# Minibinder variants against a RICIN domain-containing protein

The target was a RICIN domain-containing protein from Micromonospora chersina.

Target sequence: MESYYIKALHSAKALTVSSLNEGAAVRQHTVAGSTADSIAKLQLWRTVTFGNGVESYMLAKKIKASDGSLVYGCIQRPGIYSGQTLVIKRCDGGHFQQWLYQMVGPGVHYQIQGVASSFYWKIQNASLADGANLTQSPTVGGWETRFRWVYSGSSCVFC

Starting binder sequence: MKKFSPFDISMILAMVDHLKKKGFKGSAEEFLKEIRRKLKKAGFVLPHYKLYTDEDFVELIEYLL

A model of the two together, with the target as the first chain:
Amino acid sequence: MESYYIKALHSAKALTVSSLNEGAAVRQHTVAGSTADSIAKLQLWRTVTFGNGVESYMLAKKIKASDGSLVYGCIQRPGIYSGQTLVIKRCDGGHFQQWLYQMVGPGVHYQIQGVASSFYWKIQNASLADGANLTQSPTVGGWETRFRWVYSGSSCVFC
Amino acid sequence: MKKFSPFDISMILAMVDHLKKKGFKGSAEEFLKEIRRKLKKAGFVLPHYKLYTDEDFVELIEYLL
Repeated sequence: MESYYIKALHSAKALTVSSLNEGAAVRQHTVAGSTADSIAKLQLWRTVTFGNGVESYMLAKKIKASDGSLVYGCIQRPGIYSGQTLVIKRCDGGHFQQWLYQMVGPGVHYQIQGVASSFYWKIQNASLADGANLTQSPTVGGWETRFRWVYSGSSCVFC
Repeated sequence: MKKFSPFDISMILAMVDHLKKKGFKGSAEEFLKEIRRKLKKAGFVLPHYKLYTDEDFVELIEYLL
């Protein structure tokens, strides 16, 4: 299964879990220098598709669940309120882990909306800093609400 | 144009850019044929390839060229 970076357009930084523990915040962070870099395991993602324009975004590295088991984690809404920070939770296919993606022009980048939700992905306060949280927000239009997928280059397709 | 999963479109874009850097020239159909050849050679399978037709890929590549 191939992995990729998800980058916020305003900062060019990658979505990165704050730790490999269930419930950890998803943040932005400078892209790892290589996939062998220790931080790369916190910012490489894979797709789970439900079809019909709906996906979950799974961290390539397993996380530690509250019961101590190693599981795959998916980007999840933590609740129903504006401004809440998105978290990594055990992948379960639930609606809080389901995302609608819409390509917005010009170029190839996306606004990402929670299923059955009025909220979109937004980097908090349009911050340019490492560690700024990925949040949910009803407001779109800024570059901090636009994301692009970048192949990590783990396959020899480019040889 | 078909709604491509963000990763699949990202991979096609990367392959188109790679081929252009190598000096490949051709129609969108010729790009698709060469992309498929290279993916097959590398043993790479697009995660959601069953969601798309050849015409979907040609249209996407025309947009990316």

Every binding outcome here, like every structure, came from computation rather than measurement.

1. The binder swaps P6D/A14Y/F44M were predicted to weaken binding greatly. In the starting design, P6 in helix 1 lay against target Y101, Y110 and W149, A14 touched target F158, and loop residue F44 met target E2, Y151 and V157. The variant could not be placed reliably. A charge among three aromatic rings may have been costly, but no swap could be blamed individually. The starting design remained the template, the design on which further swaps were made.

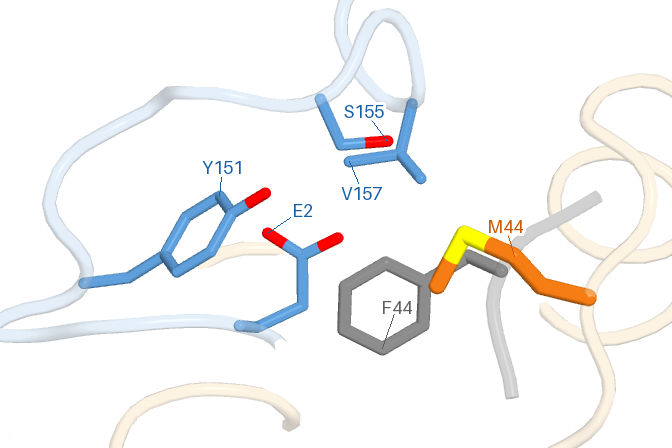
F44M near target E2, Y151 and V157, with the variant laid onto the template's pose, the old side chain gray, the new one orange and target residues blue. The close-ups each come from a single predicted structure, whose polar contacts are dashed; the discussion ignores those that don't recur across predictions.

2. With P6Y/I9L/F44R, computed binding went down sharply, and the template stayed. Besides positions 6 and 44, this variant altered I9, which had rested on target V108 and Y110. Three interface residues changed at once and no dependable pose emerged, so their effects could not be separated.

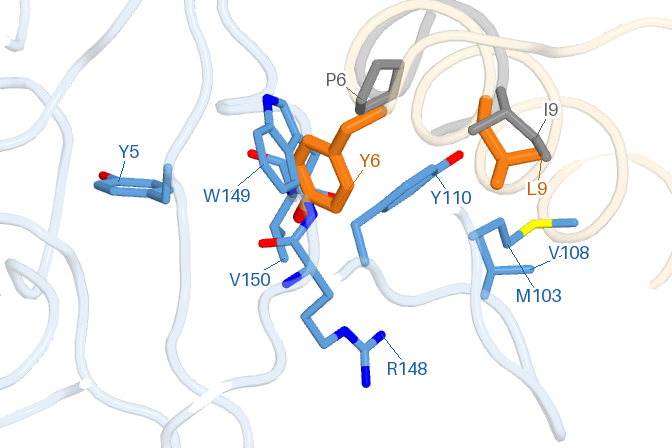
P6Y and I9L laid onto the template's pose, near target M103, V108, Y110 and W149.

3. F44D alone was expected to hurt binding and was not kept. The new contacts were uncertain. Aspartate probably could not replace the phenyl ring's nonpolar contact with target Y151 and V157, and its charge may have been repelled by target E2.

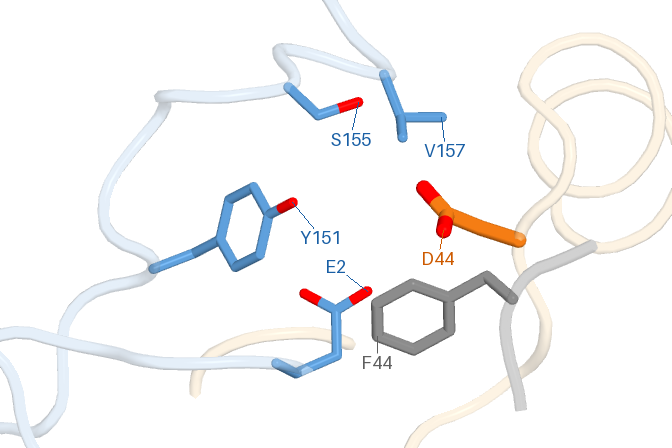
F44D beside target E2, Y151, S155 and V157.

4. Predicted binding was reduced by K38V, in helix 2, and the swap was dropped. The lysine had only grazed target V157 and C159, and the variant had no trustworthy pose, so the contacts did not explain the loss.

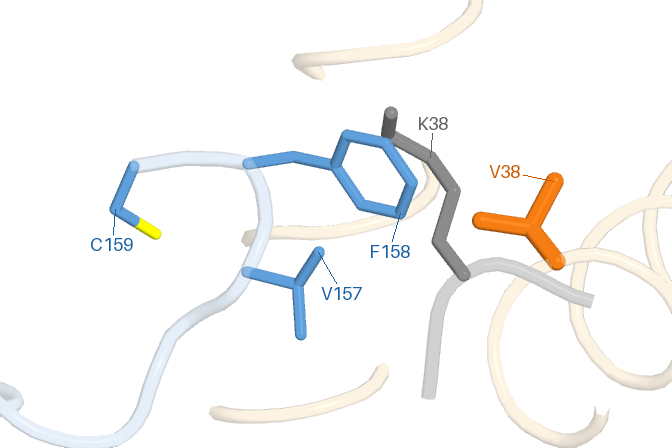
K38V with target V157, F158 and C159.

5. K3N, in the binder's N-terminal loop, was predicted to strengthen binding greatly. The lysine had touched target Y101 and hydrogen-bonded to its backbone. Asparagine kept both interactions, added a hydrogen bond to the backbone of target M103 and met target Q102. Its short amide, which can both donate and accept hydrogen bonds, seemed well suited to the backbone of this strand. Binder S5 lost its hydrogen bond to target E55, but the variant became the template.

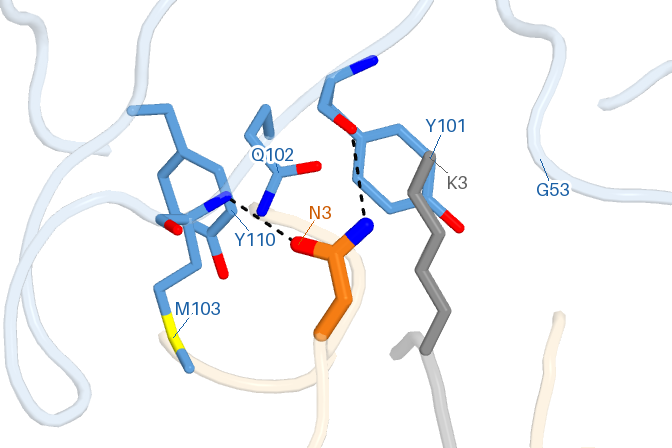
K3N alongside target Y101, Q102 and M103.

6. A42M, in helix 2, left predicted binding essentially unchanged. Alanine had touched target V157, and the longer methionine also reached target F158. Meanwhile, binder F7 lost contact with target Y151, and binder M11 with target V157. The gain and losses may have cancelled, and the template was retained.

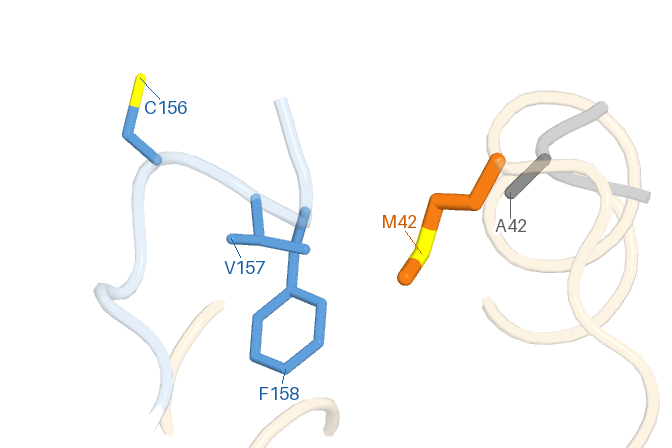
A42M next to target C156, V157 and F158.

7. The single swap P6W was predicted to be very harmful and was discarded. The model gave no reliable placement for the variant. Proline's compact ring had fitted against target Y101, Y110 and W149, where tryptophan was plausibly too bulky despite being largely nonpolar.

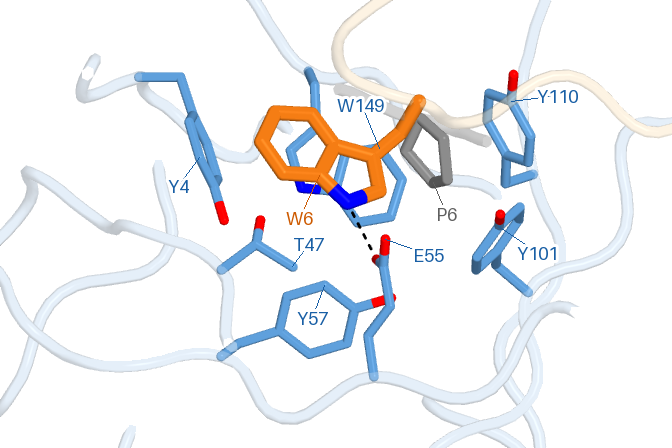
P6W amid target Y4, Y57, Y101, Y110 and W149.

8. Computed binding fell steeply with S5I/A42E/L60N, so the template stood. S5 had leaned on target Y101 and made a backbone hydrogen bond to target Y110, A42 had met target V157, and L60 in helix 3 had scarcely reached target G107. A charge beside the valine or a less stable binder fold could have contributed, but without a credible pose or single swaps the cause stayed open.

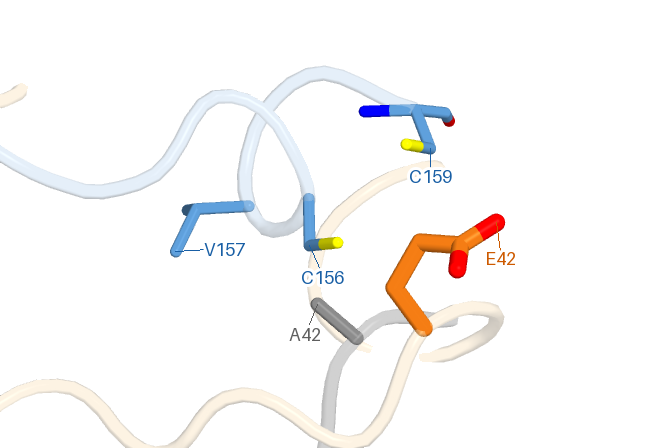
A42E laid onto the template's pose, near target C156, V157 and C159.

9. P6S was expected to hurt binding badly and was set aside. Its contacts could not be modelled with confidence. Since a small residue had fared poorly just as a large one had, bulk alone could not explain position 6. Target Y101, Y110 and W149 more likely favored the shape of proline, whose rigid backbone may also have steadied the start of helix 1.

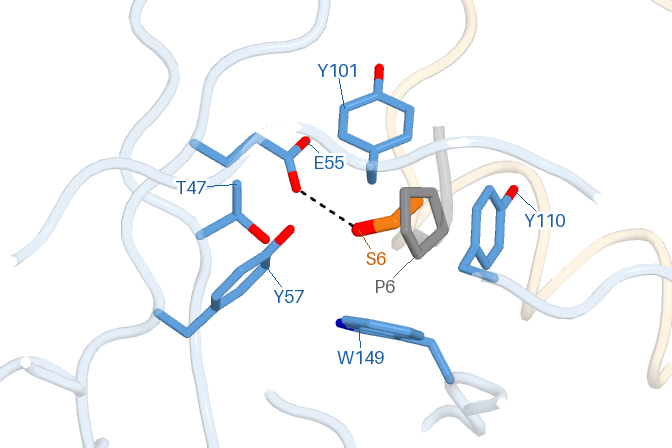
P6S with target Y57, Y101, Y110 and W149.

10. Predicted binding was improved by I9L, and this variant became the template. In the preceding template, isoleucine had touched target G107 and Y110; leucine lay against target M103, V108 and Y110. Moving the branch one carbon outward apparently suited this nonpolar patch, even though binder M11 and A42 lost contact with target V157. The same swap had been part of variant 2, showing how little a combined result says about one of its members.

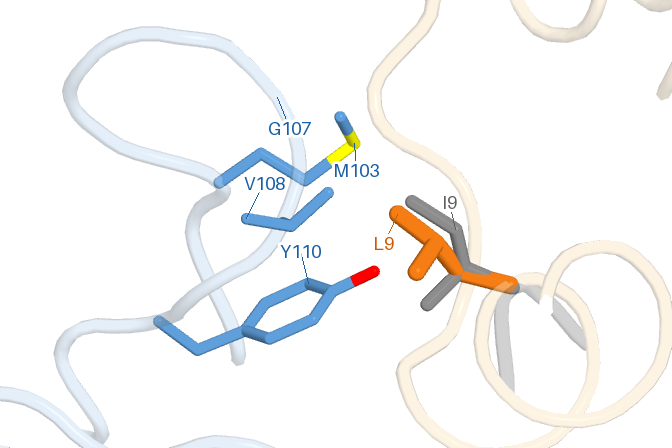
I9L among target M103, G107, V108 and Y110.

11. L9W was predicted to weaken binding, so leucine stayed. Tryptophan held on to target V108 but lost target M103 and Y110. The broad, rigid indole probably could not settle where the smaller aliphatic side chains had.

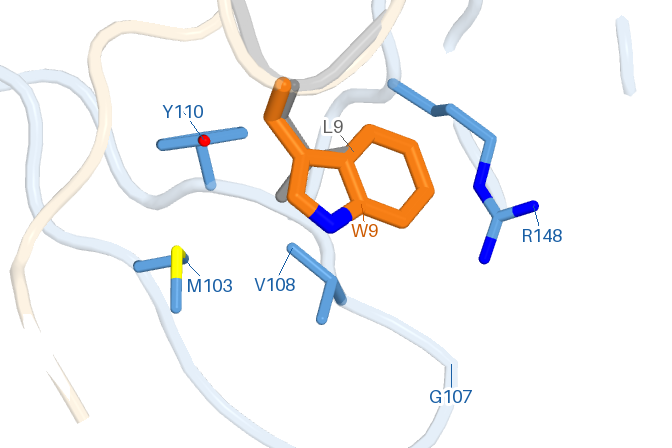
L9W near target M103, V108, Y110 and R148.

12. With F7S/M15G/H18N, all in helix 1, computed binding went up, and the three swaps entered the template. F7 had rested on target E2, Y4 and Y151. Serine stayed against target Y4, made a backbone hydrogen bond to it and also hydrogen-bonded to target T47. G15 gave up most of methionine's contact with target F158, while N18 preserved histidine's contact with that residue and the hydrogen bond to its backbone. Elsewhere, binder S5 regained its bond to target E55, and binder S10 gained contact with target Y4 and a bond to the backbone of target W149, although binder S5 and L9 let go of target Y110. A smaller residue at position 7 may have let the helix seat better, but this variant alone could not assign credit.

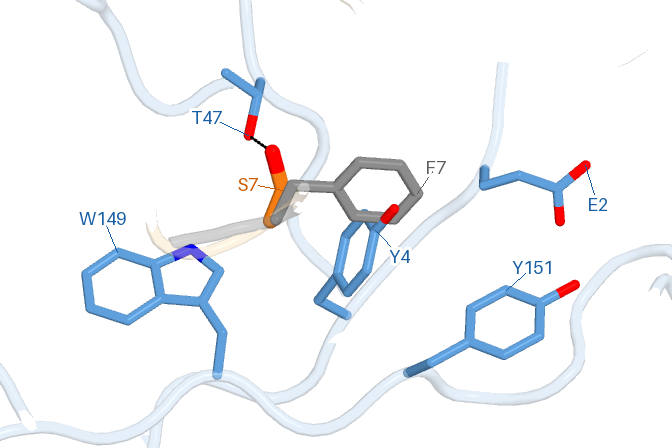
F7S beside target E2, Y4, T47, W149 and Y151.

13. N3Y/M11F/H48Q was predicted to be very harmful, and none of it was carried forward. Tyrosine touched target Q102 and M103 but lacked asparagine's hydrogen bonds to the strand backbone. F11 kept methionine's contacts with target E2, Y151 and F158 but missed target V157. Loop residue H48 had touched and hydrogen-bonded to target T49 and E55, whereas glutamine found no lasting partner. Binder S5 and S7 also lost their bonds to target E55 and T47, respectively. The lost polar contacts likely outweighed some gains elsewhere, though no swap was isolated.

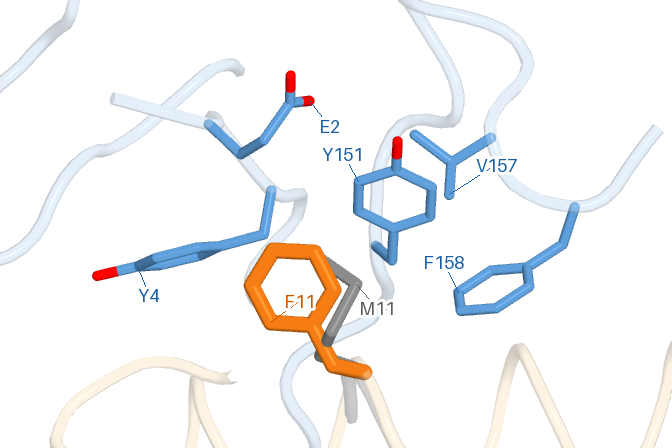
M11F with target E2, Y151, V157 and F158.

14. M11Y reduced predicted binding, and the template kept methionine. Tyrosine still met target E2 and Y151 and added a hydrogen bond to the E2 backbone, but it left target V157 and F158. Binder S10 also lost its contact with target Y4 and its bonds to the backbone of target W149 and Y151. A stiff ring seemed less able than flexible methionine to span this surface.

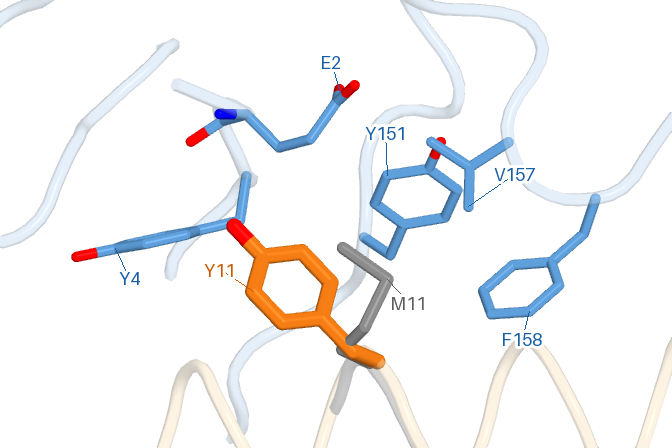
M11Y near target E2, Y4, Y151, V157 and F158.

15. For P6H, computed binding went down by a wide margin, and proline was retained. Histidine touched target Y4, T47, Y110 and W149 and formed new hydrogen bonds, yet it lost target Y101. Its binder neighbors suffered too: S5 parted from target E55, and S7 lost its packing against target Y4 and its bond to target T47. The added contacts apparently did not make up for proline's fit.

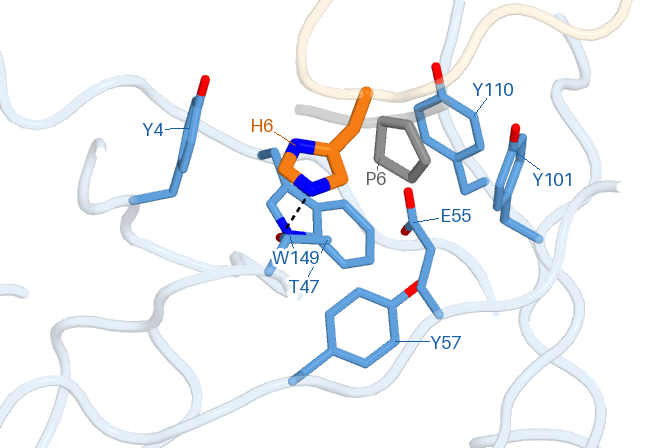
P6H amid target Y4, T47, Y101, Y110 and W149.

16. S7F, which restored the starting residue, was expected to hurt binding and was not adopted. Phenylalanine lay on target E2 and Y4 without serine's hydrogen bonds. Binder L9 recovered target Y110, but binder S5 lost its bond to target E55, and binder S10 its contact with target Y4 and its bond to target W149. This single reversal suggested that serine had contributed to the gain in variant 12, while the roles of M15G and H18N remained unresolved.

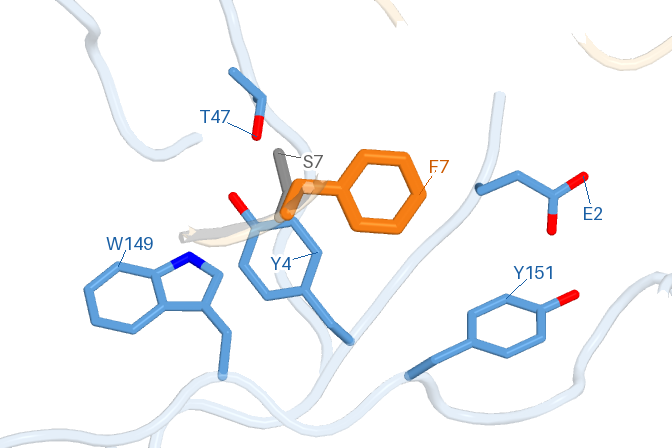
S7F next to target E2, Y4, T47, W149 and Y151.

The best design overall was variant 12, which carried K3N/F7S/I9L/M15G/H18N and was predicted to bind far better than the start, with a confidently modelled interface.

Final binder sequence: MKNFSPSDLSMILAGVDNLKKKGFKGSAEEFLKEIRRKLKKAGFVLPHYKLYTDEDFVELIEYLL

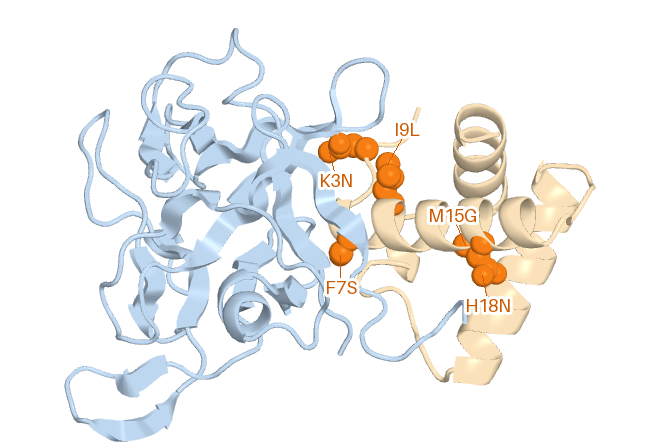
The whole final complex, with the target pale blue, the binder pale orange and side chains that differ from the start as orange spheres.

The predictions favored an interface carried mainly by the binder's N-terminal loop and helix 1. They preferred asparagine at position 3 to bond with the backbone of target Y101 and M103, proline at 6 against target Y101, Y110 and W149, a small polar serine at 7 beside target Y4 and T47, and leucine at 9 on target M103 and V108. Flexible methionine at 11 spanned target E2, Y151, V157 and F158. Binder S5, S10, N18 and H48 supplied further hydrogen bonds, and helix 2 covered target V157 and F158, although most of these contacts were not tested singly. The predictions argued against replacing P6, placing aromatic rings at binder positions 7, 9 or 11, and introducing aspartate at 44 or valine at 38.